Interviewer: What surface does this antibody Fv cover?

Designer: A largely helical patch on a (2Fe-2S) ferredoxin domain-containing protein from Bdellovibrio, where lysines and glutamates lie among serines and a few hydrophobic side chains. The structures and binding changes discussed here are all computed predictions, not laboratory measurements.

Interviewer: The target sequence is: MKHEENPWSKGIVLICTKCHKSISPKLLEEEGNSADNLKMFLKKSFKESGDGSKIRVVTTSCLDVCIDDTQAVTFASTEGETETFAIHPEKDREKLLKHLYQKIK

The starting binder is: VH: EVQLVESGGGLVQPGGSLRLSCAASGFTISTQFIHWVRQAPGKGLEWVASIRSSIGSTYYADSVKGRFTISADTSKNTAYLQMNSLRAEDTAVYYCARLDLFRRPAKNYWGQGTLVTVSS VL: DIQMTQSPSSLSASVGDRVTITCRASQSIDSLLAWYQQKPGKAPKLLIYSATTLQSGVPSRFSGSRSGTDFTLTISSLQPEDFATYYCQQYYSLPLTFGQGTKVEIK

Predicted structure:
């Protein structure tokens, strides 16, 4: 087993696609899977600021952390800390984005 | 209808200061990257600074770092460029712009520009 | 920083001519390149983004292409309203950088 360098210098964001099924449709304005929409939103900002090499955003089918009517998101730092959030995937996305920018400074 | 309107340009002596404004309408400025791009007379385009105030991010070209400050007032939906220690080479038309090119379709909006002349 | 080398700096052409403008990036920028048209006294107008995608409302005589770090803007049949200065711009990373411009003049 060979040790390889991470392509992201600060961390990775994991967004659970299964949470969407546990979110009441009336809470969402956007079409499509809430995890995919949130991923596109976050990646767009990091690309615009030139931070795409610092932080990777991916969707995954299993985090085992879904709470009804919320979107689970995990941030895993290259420094070894992890954080898991249960958020509104549309209303809380700017707060999440601001938090992530602080983490990748 | 989306609009960006720059103001505050004028004649200023070297070492002086000037504050430019960029009033936005048709979208919320605080959740977008807003850029200042300048063009010296007869020359090309040069990026100067960017802000996304909702996340507290500001960025500057090396040529203006330490002299210029970009900011925003969310209640007025307006971005600002405070320019201090002005030099002759800062003479340019200053545009504010939304350069949202990662979006499909792109959202790309420019103001008309405001002229800053730095001369003795 | 990523330098954008644009050529030619100027050209003279007649209405109906095929015009080609090139832009070379100093490093890989994927397809994250835009083309702008600018007329005197006006702000730049976006023509092409993502190297090849035509912006809404832009005539189909404009097209963009990419080969590695070389990018091309083509006007298939030059019209009177196309006499302007053209700029490429990379948006792969900050600082955002522009080509030096190509002035297209009537012959």
């Amino acid at each position: 087993m060979k040790h390889e360098e991470n392509p992201w210098s600060k961390g990775i964001v994991l967004i659970c696609t299964k949470c969407h099924k546990s979110i009441s449709p009336k809470l969402l304005e956007e079409e499509g899977n809430s995890a995919d929409n949130l991923k596109m939103f976050l990646k767009k900002s990091f690309k615009e600021s030139g931070d795409g090499s610092k932080i990777r955003v991916v969707t995954t089918s299993c985090l085992d952390v879904c709470i009804d009517d919320t979107q689970a998101v995990t941030f895993a730092s290259t420094e070894g800390e992890t954080e898991t959030f249960a958020i509104h995937p549309e209303k809380d996305r700017e707060k999440l984005l601001k938090h992530l920018y602080q983490k990748i400074k | 209808e989306v609009q960006l309107v720059e103001s505050g340009g004028g004649l200023v002596q070297p070492g002086g200061s000037l504050r430019l404004s960029c009033a936005a309408s048709g979208f919320t400025i605080s959740t977008q990257f807003i850029h200042w791009v300048r063009q010296a007379p007869g020359k090309g385009l040069e990026w100067v600074a960017s802000i996304r105030s909702s996340i507290g991010s500001t960025y500057y070209a090396d040529s203006v770092k330490g002299r210029f400050t970009i900011s925003a007032d969310t209640s007025k939906n307006t971005a600002y460029l405070q320019m201090n220690s002005l030099r002759a080479e800062d003479t340019a038309v200053y545009y504010c712009a939304r350069l949202d090119l990662f979006r499909r379709p792109a959202k790309n909006y420019w103001g008309q520009g405001t002229l800053v002349t730095v001369s003795s | 920083d990523i330098q954008m080398t644009q050529s030619p700096s100027s050209l003279s052409a007649s209405v109906g001519d095929r015009v080609t403008i090139t832009c070379r990036a100093s490093q890989s920028i994927d397809s994250l390149l835009a083309w702008y048209q600018q007329k005197p006294g006006k702000a730049p107008k976006l023509l092409i983004y993502s190297a090849t995608t035509l912006q809404s409302g832009v005539p189909s005589r404009f097209s963009g292409s990419r080969s590695g770090t070389d990018f091309t803007l083509t006007i298939s049949s030059l019209q009177p309203e196309d006499f302007a200065t053209y700029y490429c711009q990379q948006y792969y990373s900050l600082p955002l950088t522009f080509g030096q411009g190509t002035k297209v003049e009537i012959k």

How do we tell their residues apart?

Designer: Binder residues carry VH or VL, and the rest are the target's. Numbering is sequential along each chain, not by an antibody scheme. Each mutant is compared with the working design, the best so far.

Interviewer: What do VH T31E in CDR-H1 and VH S54E in CDR-H2 do together?

Designer: They are expected to hurt badly. Originally VH T31 rests against target E94 and VH S54 hydrogen-bonds to it, whereas the mutant has no reliable placement. Crowding glutamates around E94 plausibly causes repulsion, though neither mutation can be blamed separately.

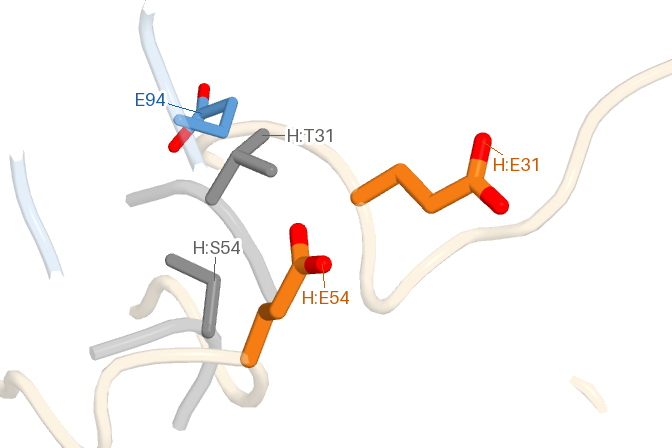
VH T31E and VH S54E are shown beside target E94, with old side chains gray, new ones orange and target residues blue. Dashes in these pictures mark polar contacts in a single prediction; the description keeps to bonds found in a majority of the models.

Interviewer: What about VH F33L, in CDR-H1?

Designer: That makes a far poorer predicted binder. The phenylalanine lies against target E48 and S49, and with leucine the binding arrangement becomes uncertain. A branched side chain may be unable to replace the ring's flat face.

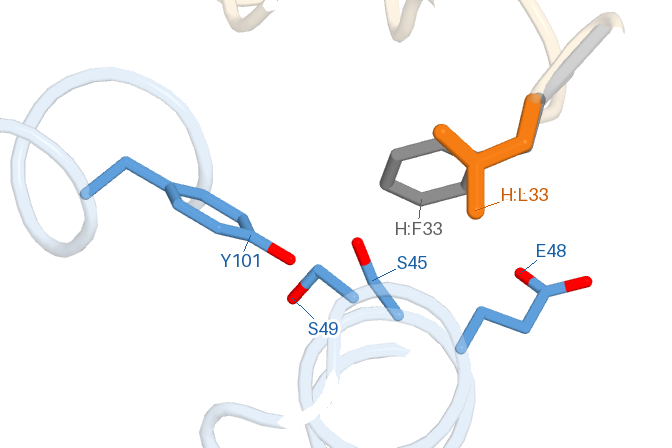
VH F33L is overlaid on the earlier pose, near target S45, E48, S49 and Y101.

Interviewer: And VH I55G in CDR-H2 with VH L99Y in CDR-H3?

Designer: The pair is expected to hurt greatly. VH I55 nestles against target L97, K98 and Y101, while VH L99 only grazes E48. The mutant cannot be placed with confidence. Glycine would remove hydrophobic packing, but the bulkier tyrosine could also contribute.

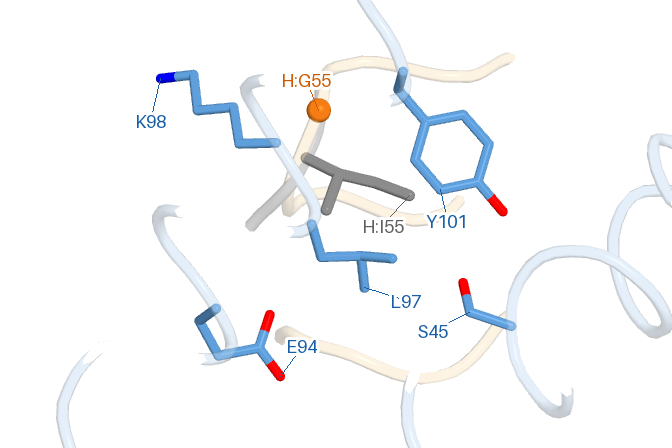
VH I55G is overlaid on the earlier pose, near target S45, E94, L97, K98 and Y101.

Interviewer: How does VH F33D fare?

Designer: It is a much poorer predicted binder, with no dependable pose. Aspartate gives up the ring that covers target E48 and S49, and probably brings negative charge too near E48.

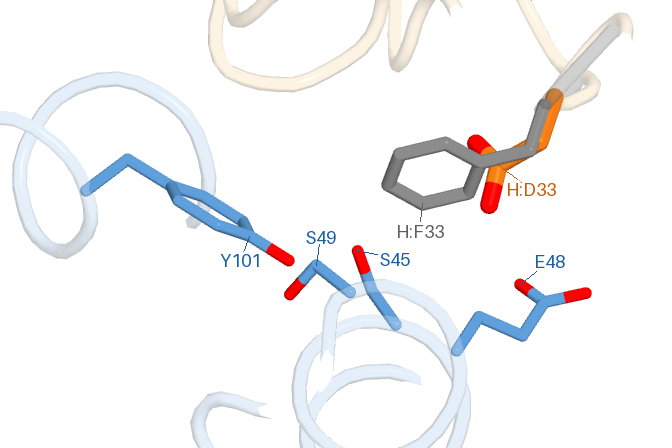
VH F33D is superimposed on the earlier pose, with target S45, E48, S49 and Y101.

Interviewer: What happens with VH G56D, in CDR-H2?

Designer: It is expected to help, and it enters the working design. Glycine has no consistent partner, whereas aspartate leans on target K98 and forms a salt bridge with it. Pairing with that positive charge likely explains the gain.

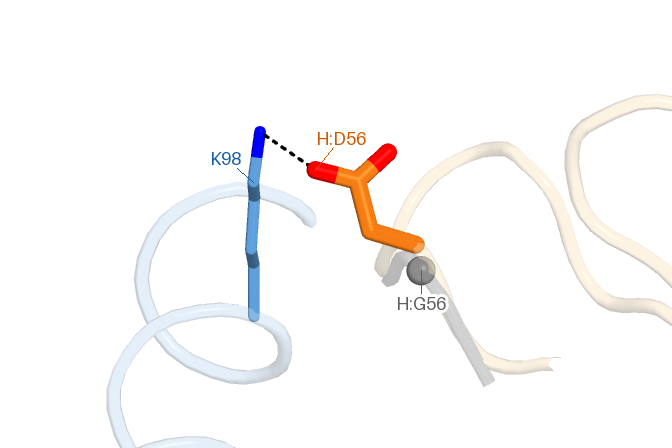
VH G56D is shown with target K98.

Interviewer: And VH Y59R, in the same loop?

Designer: This mutant is a far poorer predicted binder. Tyrosine rests on target S49. Arginine hydrogen-bonds to the S49 backbone and pairs with D51, but also approaches positively charged K54. Meanwhile target K44 loses its VH D100 salt bridge and VH R103 contact, though it gains VH F102. Repulsion and those losses may outweigh the new bonds.

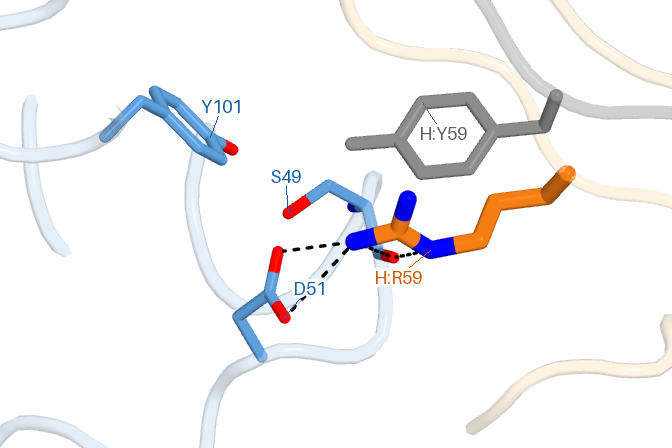
VH Y59R appears with target S49, D51 and Y101.

Interviewer: What does VH F33L do now that VH D56 is present?

Designer: It is again expected to hurt severely. Without the ring against target E48 and S49, no trustworthy arrangement emerges, so the added aspartate apparently cannot compensate.

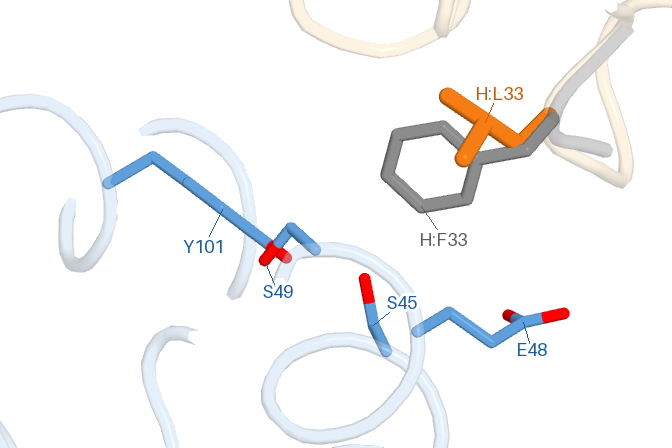
VH F33L is laid onto the earlier pose, beside target S45, E48, S49 and Y101.

Interviewer: How about VH R52E in CDR-H2 with VH F102R in CDR-H3?

Designer: Together they give a much poorer predicted binder. VH R52 hydrogen-bonds to target S45 and salt-bridges E94, while VH F102 lies along K47 and E48. The mutant's placement is uncertain. Either mutation could set like charges together, glutamate near E94 or arginine near K47.

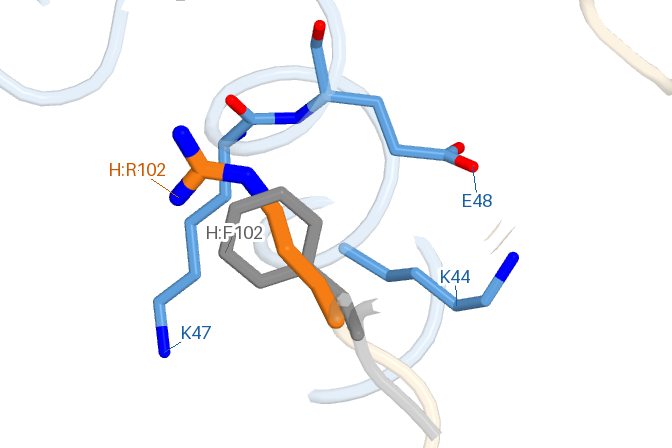
VH F102R is overlaid on the earlier pose, near target K44, K47 and E48.

Interviewer: What about VL L94Y, in CDR-L3?

Designer: It is expected to hurt here. Both side chains touch target S49. VH Y59 gains a hydrogen bond to the S49 backbone, but VH I55 loses contact with K98, and VH R103 with K44. The cost may lie in those indirect changes.

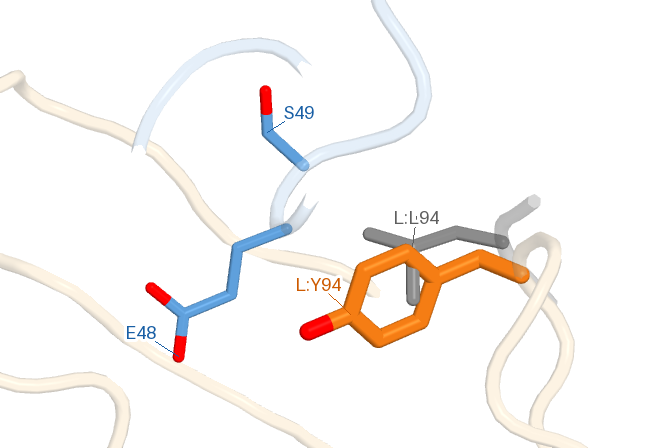
VL L94Y is shown with target E48 and S49.

Interviewer: And VH S57A in CDR-H2 with VH R103Q in CDR-H3?

Designer: That is a better predicted binder, and both mutations are kept. The serine brushes target Y101, while alanine has no regular contact. Glutamine sits against K44 as arginine does, and VH Y59 gains a hydrogen bond to D51. Removing positive charge beside K44 is a plausible benefit, but the credit cannot be assigned to either mutation.

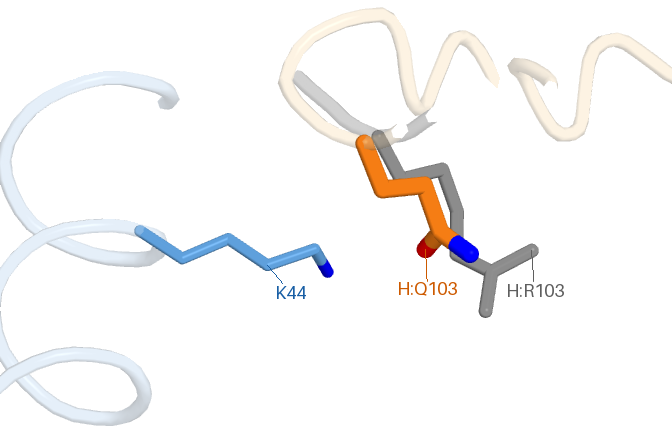
VH R103Q appears beside target K44.

Interviewer: What does VH D56W do?

Designer: It is expected to hurt, so aspartate stays. Tryptophan lies against target K98 and Q102 but sacrifices the K98 salt bridge. Charge pairing seems to be worth more here than bulk.

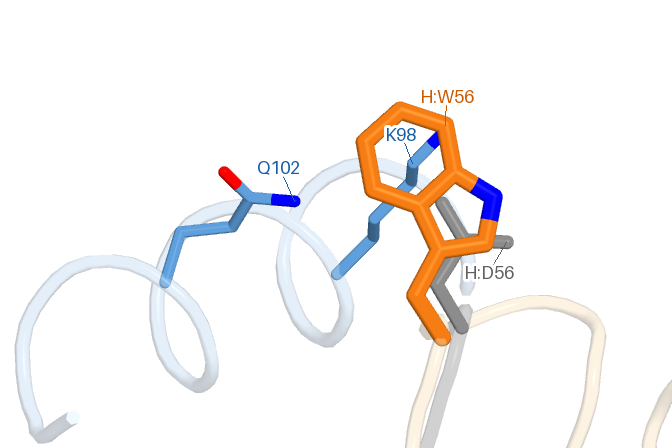
VH D56W is shown with target K98 and Q102.

Interviewer: How does VL L94Y fare in the current working design?

Designer: This time it is expected to help, and it is carried forward. Like leucine, tyrosine touches target S49. Elsewhere, VH R52 gains a salt bridge to E48, and the VH I55 backbone hydrogen-bonds to Q102. VH Y59 trades its S49 packing and D51 bond for a hydrogen bond to the S49 backbone, and VH F33 loses contact with S45. The mutation's value apparently depends on how the interface settles with VH A57 and VH Q103 present.

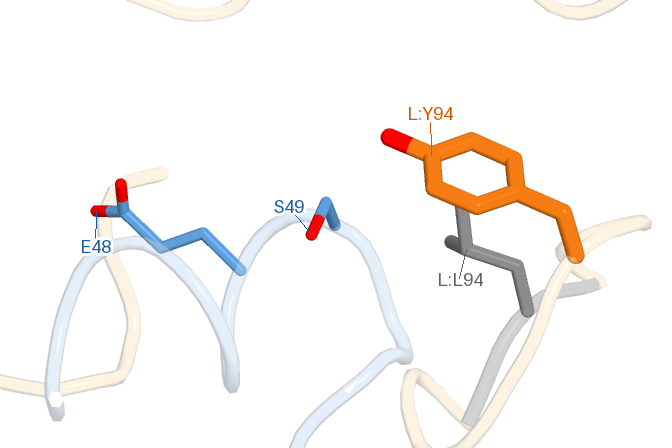
VL L94Y appears beside target E48 and S49.

Interviewer: What about VH F33L combined with VL S31D, in CDR-L1?

Designer: The result is a poorer predicted binder. Leucine keeps contact with target E48 but loses S49, and neither residue at VL position 31 consistently reaches the target. The VH I55 bond to Q102 disappears. VH Y59 regains S49 packing and VL Y94 hydrogen-bonds to the E48 backbone, seemingly without making up the loss.

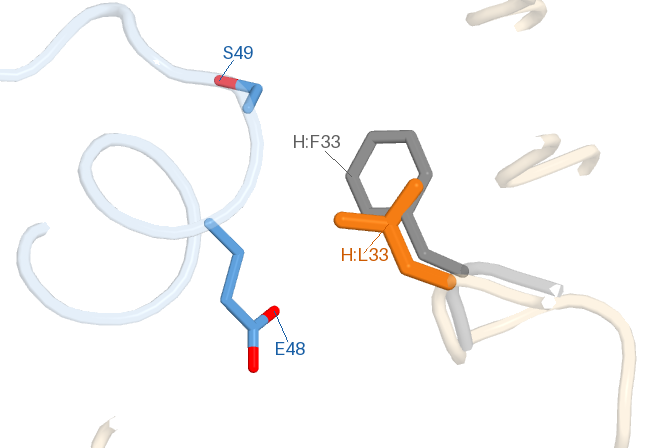
VH F33L is shown with target E48 and S49.

Interviewer: And VH F33L alone, in that same working design?

Designer: It is expected to hurt greatly. Leucine again reaches target E48 but not S49, and hydrogen bonds are lost from VH I55 to Q102 and from VH Y59 to S49. The comparison suggests that VL S31D softens the damage, though no direct contact explains how.

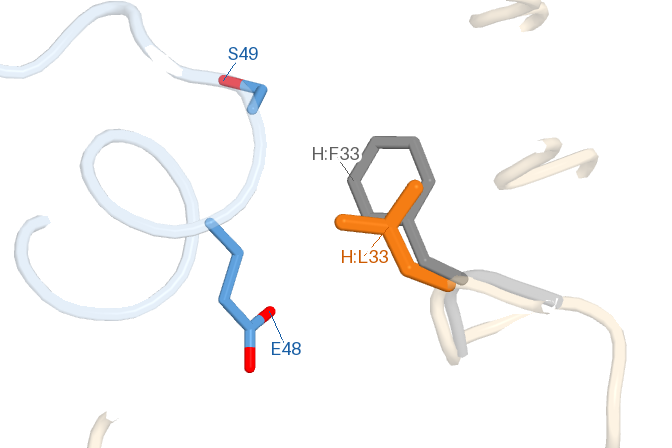
VH F33L appears next to target E48 and S49.

Interviewer: What happens with VH A57G?

Designer: It yields a far poorer predicted binder. In the present working design, alanine rests on target Y101, a contact glycine lacks. VH I55 also loses its K98 and Q102 contacts, and VH Y59 its bond to the S49 backbone. Removing the methyl group may both cost packing and loosen CDR-H2.

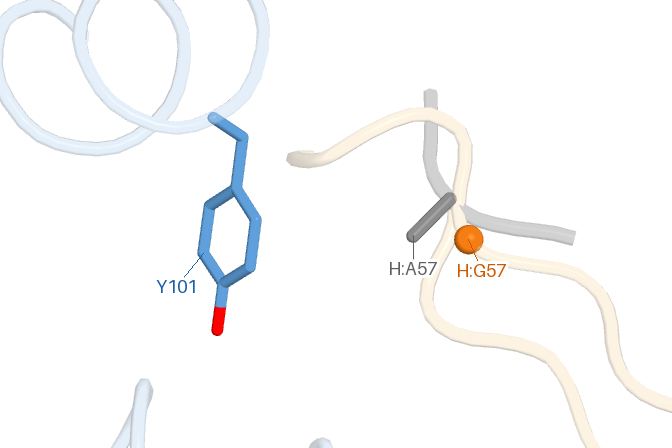
VH A57G is shown beside target Y101.

Interviewer: And VH Q103D?

Designer: Predicted binding is essentially unchanged, so glutamine stays. Its packing and hydrogen bond with target K44 give way to a salt bridge, apparently an even trade.

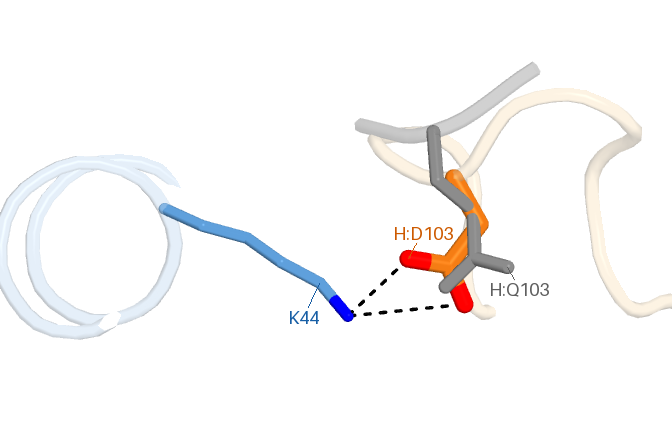
VH Q103D appears with target K44.

Interviewer: Which design is best overall?

Designer: The one carrying VH G56D, VH S57A, VH R103Q and VL L94Y. It is a far better predicted binder than the start, with a confidently modelled interface. Its sequence is: VH: EVQLVESGGGLVQPGGSLRLSCAASGFTISTQFIHWVRQAPGKGLEWVASIRSSIDATYYADSVKGRFTISADTSKNTAYLQMNSLRAEDTAVYYCARLDLFQRPAKNYWGQGTLVTVSS VL: DIQMTQSPSSLSASVGDRVTITCRASQSIDSLLAWYQQKPGKAPKLLIYSATTLQSGVPSRFSGSRSGTDFTLTISSLQPEDFATYYCQQYYSYPLTFGQGTKVEIK

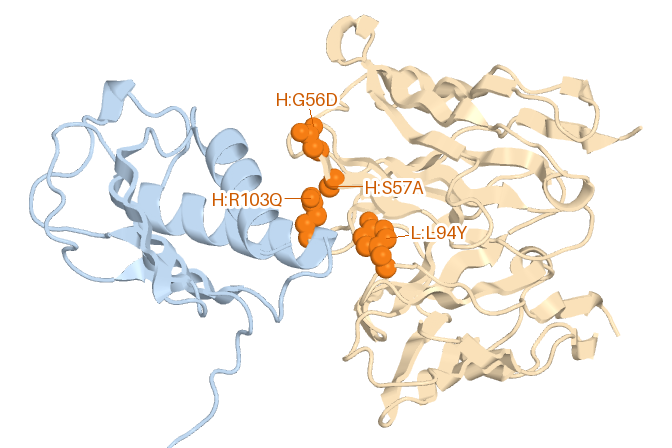
The whole final complex is shown with the target pale blue, the binder pale orange and side chains that differ from the start as orange spheres.

Interviewer: So what does this target want from a binder?

Designer: The predictions favor close packing, mostly from VH, surrounded by complementary charges. That means an aromatic ring at VH 33 against target E48 and S49, and alanine's small methyl group at VH 57 against Y101. Target K98 suits an acid at VH 56, while K44, already paired with VH D100, accepts glutamine or aspartate at VH 103.

They also favor keeping hydrophobic VH I55 against L97, K98 and Y101, aromatic VH F102 along K44, K47 and E48, positive VH R52 between E48 and E94, and small, neutral VH T31 and VH S54 beside E94. Those positions change only in paired mutations, so their individual needs are less certain.

The predictions discourage leucine or aspartate at VH 33, tryptophan at VH 56, glycine at VH 57, arginine at VH 59 and acids crowded around E94. They favor tyrosine at VL 94 only once VH A57 and VH Q103 are in place, so a rejected mutation can deserve another look after the interface changes.